User: Which surface of Ribonuclease VapC does this minibinder cover?

Target: MSVAYVDANVFVYAFLKTKRALQPHEVKIKDAAKKIVTRINEGEKVVTSVVHFSEICNILDDYLPIEEALLIERGLLFRENILICDVSKDDYLKAVSVAEDQSVGINDALAYVLMKKRAIQKVYSFDKDFDAFADIRRTIE

Starting binder: DDGSFEDALLLLLFTYRDLKKLVENGEDSDKPKKVFKRVLKRIKDKATDEEEKKFLKKIEELLSQ

In silico complex, binder last:
Amino acid sequence: MSVAYVDANVFVYAFLKTKRALQPHEVKIKDAAKKIVTRINEGEKVVTSVVHFSEICNILDDYLPIEEALLIERGLLFRENILICDVSKDDYLKAVSVAEDQSVGINDALAYVLMKKRAIQKVYSFDKDFDAFADIRRTIE
Amino acid sequence: DDGSFEDALLLLLFTYRDLKKLVENGEDSDKPKKVFKRVLKRIKDKATDEEEKKFLKKIEELLSQ
Repeated sequence: MSVAYVDANVFVYAFLKTKRALQPHEVKIKDAAKKIVTRINEGEKVVTSVVHFSEICNILDDYLPIEEALLIERGLLFRENILICDVSKDDYLKAVSVAEDQSVGINDALAYVLMKKRAIQKVYSFDKDFDAFADIRRTIE
Repeated sequence: DDGSFEDALLLLLFTYRDLKKLVENGEDSDKPKKVFKRVLKRIKDKATDEEEKKFLKKIEELLSQ
């Protein structure tokens, strides 16, 4: 019943078009991301933030025809089972302290701050930096 | 083109519900319909699974409204 936080790279890998043949490990990453997105499409409740949404948009806008990127972005905004949290300067003040303590990027630390605020213990992410946080579980399944 | 069948199908699956709501509520859906039509054209003859064919037929019906 627990809600998962979802990192931007899940959506990026799921939707990113490639012009070259993918190597086997890249296929596995893309397949894992597509499975997570399929569960979200079927109603799994997830949380992310406006910051991670912005990251998704920046990458999709560069890699897809803009009209296709905008459809996906609209879907993210209007899906009732995807909560996109606002982010305050105070959230970032907490995040910078966490980032310093764990030597991770500030936006990974921000995700952790938001997870703690909402009592979320699971994150869907391909970024192993989340493994620095002992009280949450990173998964790609 | 540069998209695989599975990538295009996921795009349509993920975005179908939003388009359907726009159409059912009588809201402006012309722009997303154009995108759906273009994506559907890329893949409509490639579906092999009956559930995929059924879904693509739903999209065609939605686009005709």

Advisor: The site is a mostly helical face, with hydrophobic side chains bordered by charged ones. Every structure and outcome here comes from computation, with no affinity measured.

User: The starting binder has no reliable placement, so its contacts are unknown. What do G3E, R17P and V35T do?

Advisor: They are predicted to improve binding greatly, and this candidate becomes the parent sequence, the baseline for further replacements. Glu3 forms a salt bridge with target Lys17, Pro17 rests against target Arg79, and Thr35 meets target Glu67, Glu68 and Leu71. Any of them could be responsible.

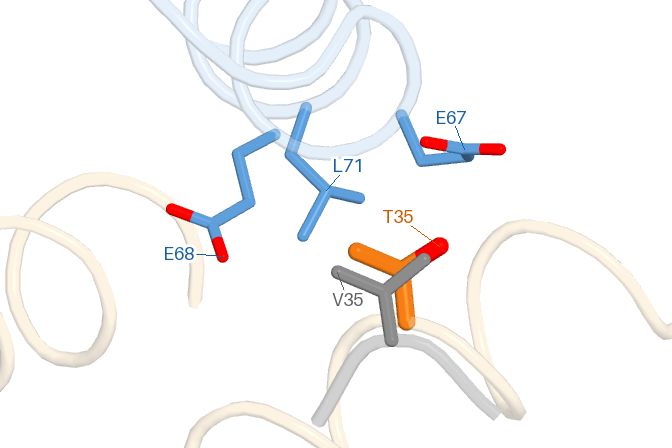
V35T beside target Glu67, Glu68 and Leu71, with the old side chain gray, the new one orange and the target's residues blue. Dashes in these pictures mark polar contacts in a single prediction; the discussion ignores those that don't recur across predictions.

User: What about D2G with L13N? Asp2 grazes target Thr18, and Leu13 hydrogen-bonds through the backbone to target Arg79.

Advisor: The prediction is essentially unchanged, so the parent sequence stays. Gly2 makes no lasting contact, while Asn13 keeps the hydrogen bond, which probably needs no particular side chain.

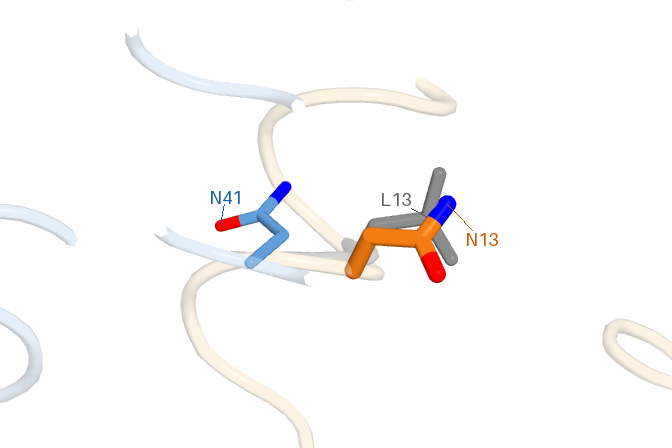
L13N near target Asn41.

User: Binder Leu11 lies against target Ile72. How does L11W fare?

Advisor: It comes out ahead in the prediction and is carried forward. Trp11 covers target Glu68, Leu71 and Ile72 and hydrogen-bonds to the Glu68 backbone. The indole likely helps by offering both a broad nonpolar face and an NH donor.

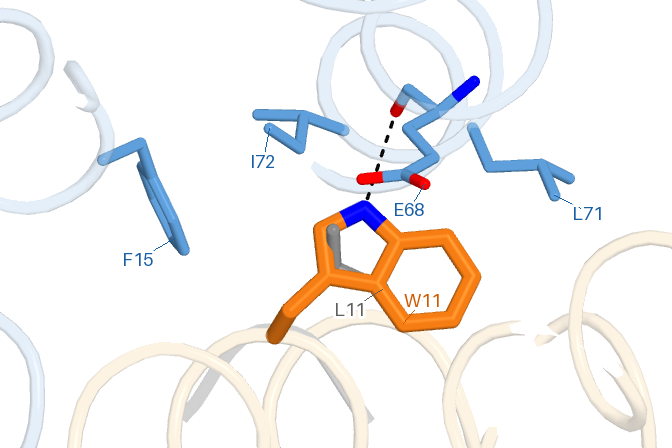
L11W among target Phe15, Glu68, Leu71 and Ile72.

User: And P32V, V39I and D49E? Pro32 touches target Leu71, Val39 touches target Glu68, and Asp49 has no regular partner.

Advisor: This candidate is predicted to be severely damaging and is dropped. The new residues keep the same partners, with Glu49 still free, so the contacts leave the loss unexplained.

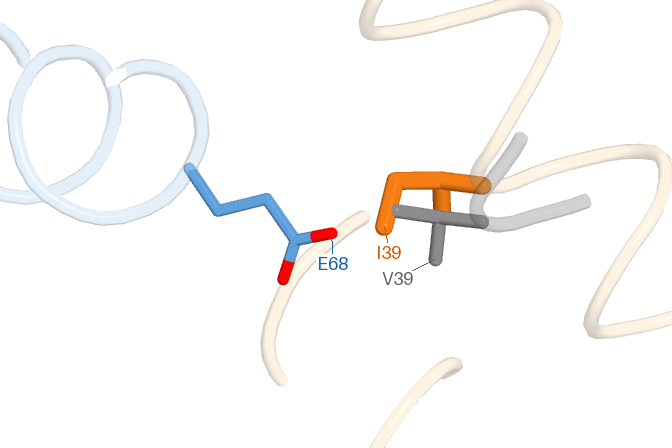
V39I beside target Glu68.

User: Consider E6D, K31I and T35D. Glu6 sits near the like-charged target Asp31, Lys31 is unengaged, and Thr35 meets target Glu67, Glu68 and Leu71.

Advisor: They are predicted to impair binding sharply, and the binder has no dependable placement. Asp35 would put a negative charge beside two glutamates, a plausible cause, though it is not isolated.

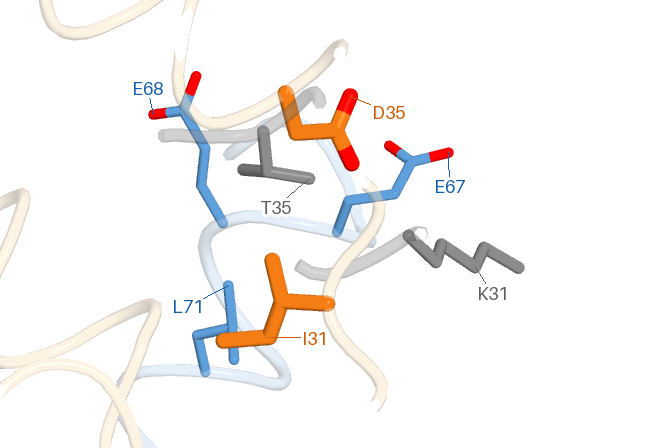
T35D and K31I laid onto the parent sequence's pose, with target Glu67, Glu68 and Leu71.

User: What of W11R, F14G and R38A? Trp11 covers target Glu68, Leu71 and Ile72, and Arg38 pairs with Glu68. Phe14 fills a pocket that includes target Phe11, Phe15, Ile72, Leu76 and Ile82.

Advisor: The candidate falls far behind in the prediction, with no convincing docked position. Removing two aromatic rings probably strips away much of the hydrophobic contact, but the three effects cannot be separated.

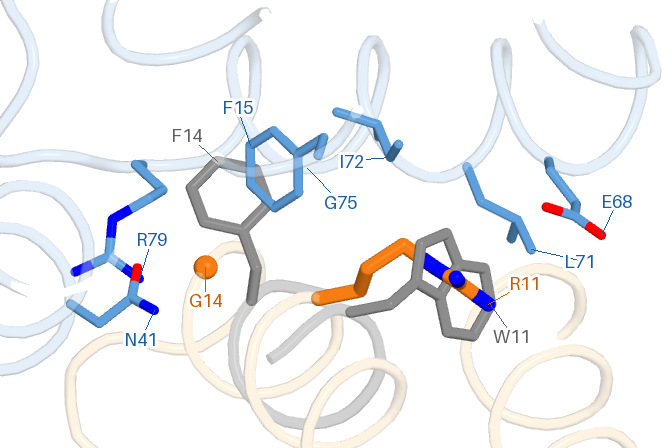
F14G and W11R, with target Phe15, Glu68, Leu71, Ile72 and Arg79.

User: How about L10D, P17A and F36V? Leu10 nestles against target Ala14, Phe15, Lys34 and Val37, Pro17 now only brushes target Arg79, and Phe36 leans on target Leu71.

Advisor: These are predicted to be damaging and are not kept. Asp10 gains a salt bridge with Lys34 but loses its three nonpolar partners, likely a poor trade. Val36 hardly reaches Leu71, and Ala17 remains marginal.

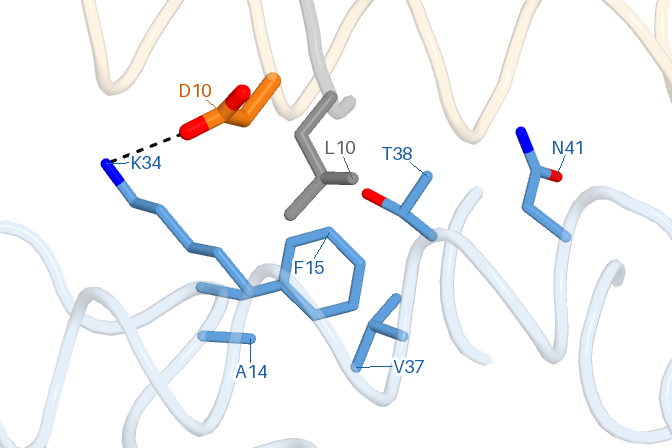
L10D near target Ala14, Phe15, Lys34 and Val37.

User: What happens with E6S, L10F and W11I? Glu6 is near target Asp31, Leu10 occupies the patch around target Val37, and Trp11 spans target Glu68, Leu71 and Ile72.

Advisor: The set is predicted to be tolerated, without displacing the parent sequence. Phe10 keeps all of leucine's partners, Ser6 skims target Lys34, and Ile11 retains only Ile72. The other replacements may offset what tryptophan's removal costs.

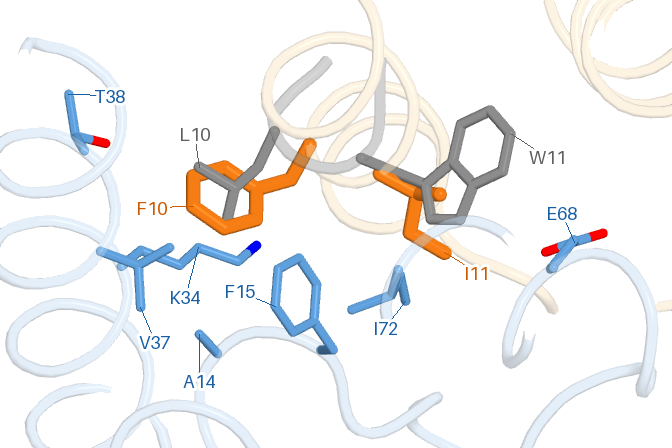
L10F and W11I, with target Phe15, Lys34, Val37, Glu68 and Ile72.

User: Asp7 forms salt bridges with target Lys30 and Lys34, and Thr35 adjoins target Glu67, Glu68 and Leu71. What do D7Y and T35N give?

Advisor: Predicted binding is heavily impaired, and the binder's position becomes uncertain. Tyrosine cannot replace aspartate's charge, which may explain it. However, both candidates that replace Thr35 lose their placement, so that position is also suspect.

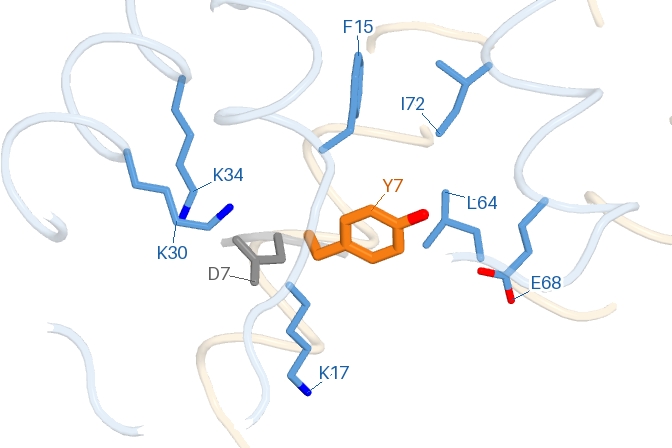
D7Y near target Phe15, Lys17, Lys30 and Lys34.

User: And D18L, R38S and D49L? Asp18 pairs with target Arg74, Arg38 pairs with target Glu68, and Asp49 is free.

Advisor: The candidate comes out level in the prediction, so nothing is adopted. Leu18 lies against target Arg74 and Phe78, while Ser38 and Leu49 have no stable partners. Both salt bridges seem dispensable in this combination.

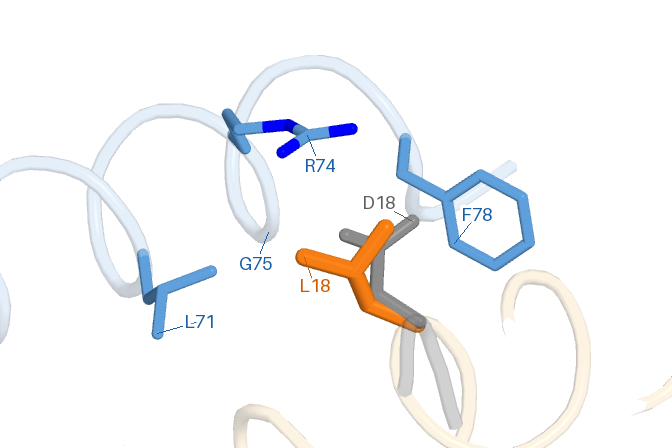
D18L beside target Leu71, Arg74, Gly75 and Phe78.

User: Binder Phe14 occupies the pocket lined by target Phe11, Phe15, Ile72 and Leu76. What does F14K do alone?

Advisor: It is predicted to be highly damaging, leaving no credible bound arrangement. Lysine would bury a charge among mostly nonpolar residues, and this single replacement suggests that the pocket anchors the interface.

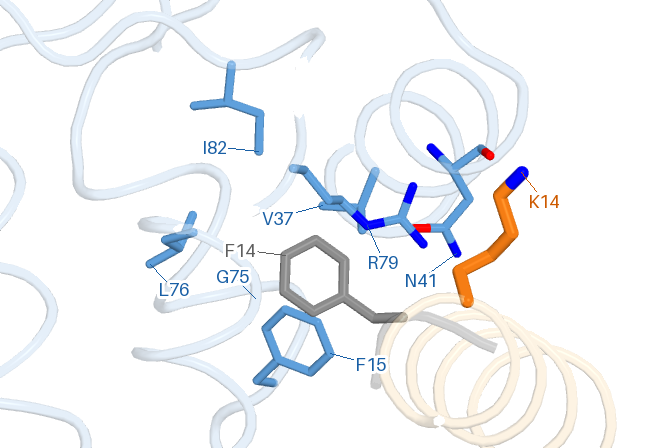
F14K laid onto the parent sequence's pose, with target Phe15, Val37, Leu76 and Ile82.

User: What about E6Q with R42Q? Glu6 neighbors target Asp31, while Arg42 bridges to target Glu68 and sits near the like-charged target Lys17.

Advisor: The pair lands far behind in the prediction. Gln6 has no consistent contact and Gln42 only grazes Glu68. Since Glu6 can become serine in a tolerated candidate, the lost salt bridge is the likelier cause.

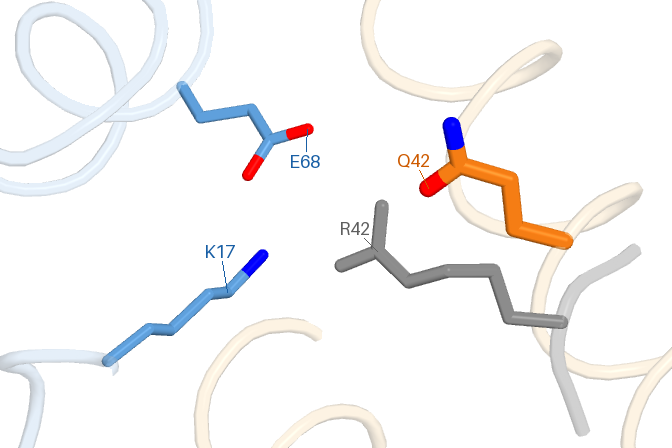
R42Q near target Lys17 and Glu68.

User: How do L10I and F36W fare? Leu10 contacts target Ala14, Phe15, Lys34 and Val37, and Phe36 contacts target Leu71.

Advisor: They are predicted to impair binding and are discarded. Ile10 adds a backbone hydrogen bond to target Asn41 but loses Ala14, and Trp36 scarcely meets Leu71. Shape may matter at either position, as both remain hydrophobic.

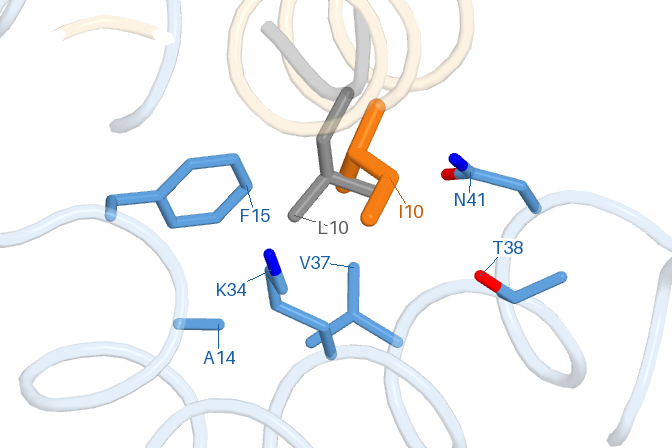
L10I among target Ala14, Phe15, Lys34, Val37 and Asn41.

User: And D18I with L22M? Asp18 pairs with target Arg74, which Leu22 just brushes.

Advisor: Predicted binding holds about steady, and the parent sequence stands. Ile18 settles against target Arg74, Gly75 and Phe78, perhaps compensating for the salt bridge, while Met22 makes no persistent contact.

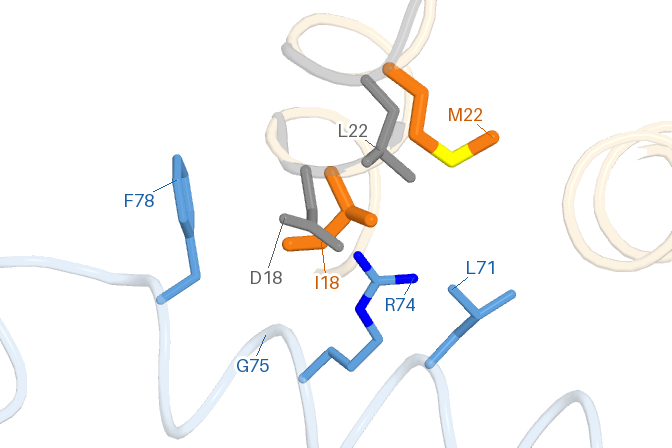
D18I and L22M, with target Leu71, Arg74, Gly75 and Phe78.

User: What of F14W with V39I? Phe14 sits in the hydrophobic pocket, and Val39 touches target Glu68.

Advisor: Together they are predicted to be strongly damaging. Trp14 keeps the pocket contacts, adds target Val37 and Ile40, and hydrogen-bonds to the target Ile72 backbone, while Ile39 still touches Glu68. Those contacts do not explain the drop, though V39I has now appeared in two large predicted losses.

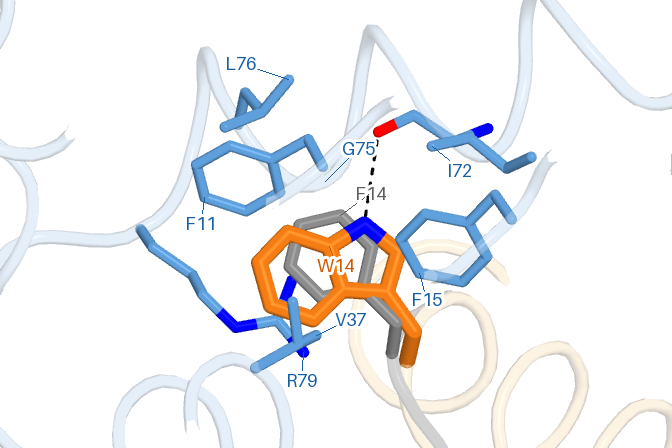
F14W among target Phe11, Phe15, Val37, Ile72 and Leu76.

User: What does D18L do by itself to a binder whose Asp18 bridges to target Arg74?

Advisor: It is predicted to be tolerated, with no gain to carry forward. Leu18 contacts target Arg74 and Phe78, and binder Pro17 and Lys21 also meet Phe78. Nonpolar contact apparently substitutes for the charge pair.

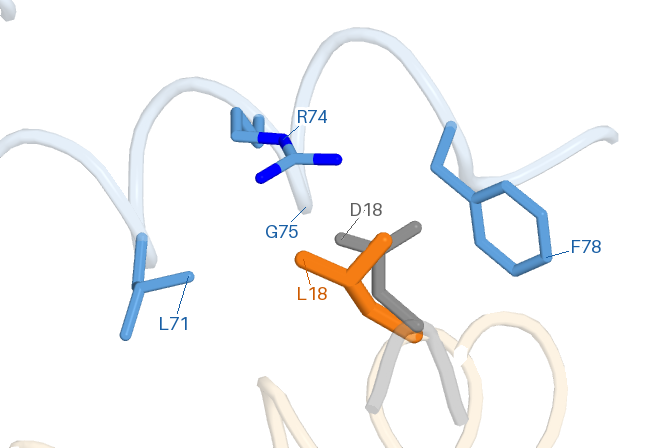
D18L with target Leu71, Arg74, Gly75 and Phe78.

User: And F14W with L22Q? Phe14 is in the pocket, and Leu22 lightly touches target Arg74.

Advisor: This pair is predicted to be advantageous and gives the new parent sequence. Trp14 again reaches target Val37 and Ile40 and bonds to the Ile72 backbone, while Gln22 stays peripheral. A fuller pocket is a plausible reason, though Gln22 may contribute. The contrast with the earlier F14W candidate casts further suspicion on V39I.

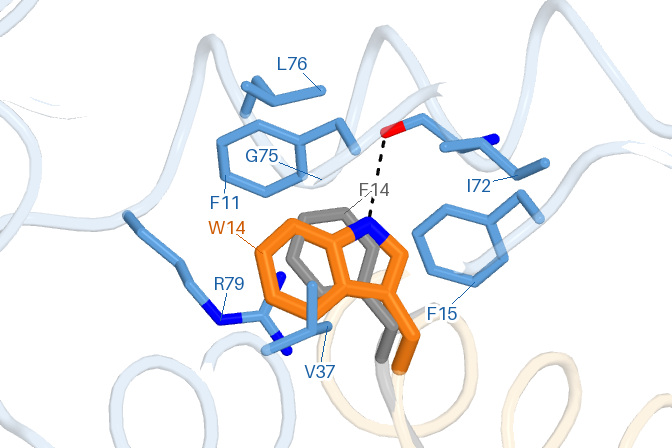
F14W with target Phe11, Phe15, Val37, Ile72 and Leu76.

User: How about W11N and R42D? Trp11 covers target Glu68, Leu71 and Ile72, and Arg42 pairs with Glu68.

Advisor: The candidate trails by a wide margin in the prediction. Asn11 makes only glancing contacts, and Asp42 faces Glu68 with the same charge. Both lost packing and repulsion could contribute.

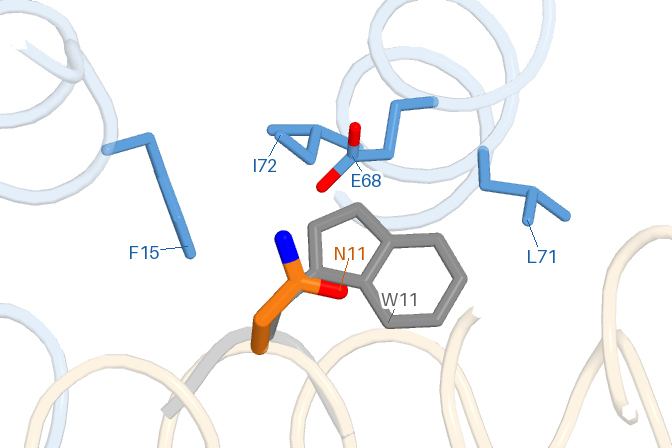
W11N near target Phe15, Glu68, Leu71 and Ile72.

User: What do L10Q, P17V and Q22I do? Leu10 contacts target Ala14, Phe15, Lys34 and Val37, while Pro17 and Gln22 skim target Arg79 and Arg74, respectively.

Advisor: They are predicted to impair binding severely and are left out. Gln10 loses Ala14 and Val37, Val17 presses on Arg79, and Ile22 remains marginal. As with aspartate, a polar residue at position 10 probably suits this patch poorly, though neither is isolated.

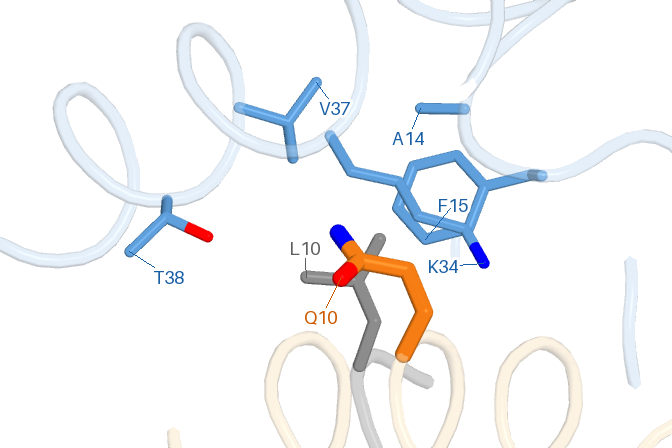
L10Q beside target Ala14, Phe15, Lys34 and Val37.

User: Which design is best overall?

Advisor: The one carrying G3E, L11W, F14W, R17P, L22Q and V35T, which comes out far ahead of the start in the prediction and has a confidently modelled interface.

Final binder: DDESFEDALLWLLWTYPDLKKQVENGEDSDKPKKTFKRVLKRIKDKATDEEEKKFLKKIEELLSQ

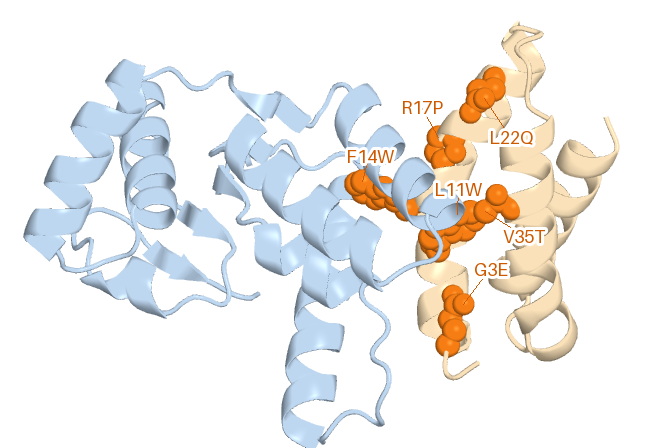
The whole final complex, with the target pale blue, the binder pale orange and side chains that differ from the start as orange spheres.

User: What does this target want from a binder?

Advisor: The predictions favor an aromatic residue at binder position 14, in the pocket around target Phe15, Ile72 and Leu76, with tryptophan in the best design. Beside it they favor tryptophan at 11, over target Glu68, Leu71 and Ile72, and leucine or possibly phenylalanine at 10, against target Ala14 and Val37.

Around that core, they support keeping Glu3 and Asp7 opposite the target's lysines and Arg42 opposite its Glu68, along with Thr35, Phe36 and Val39 on the binder's second helix, although this evidence comes from combined replacements. Position 18 accepts aspartate or a branched hydrophobic residue.

The predictions argue most directly against lysine at 14. Less certainly, they disfavor glycine there, polar residues at 10 or 11, isoleucine at 39, and acidic residues at 35 or 42, next to the target's glutamates.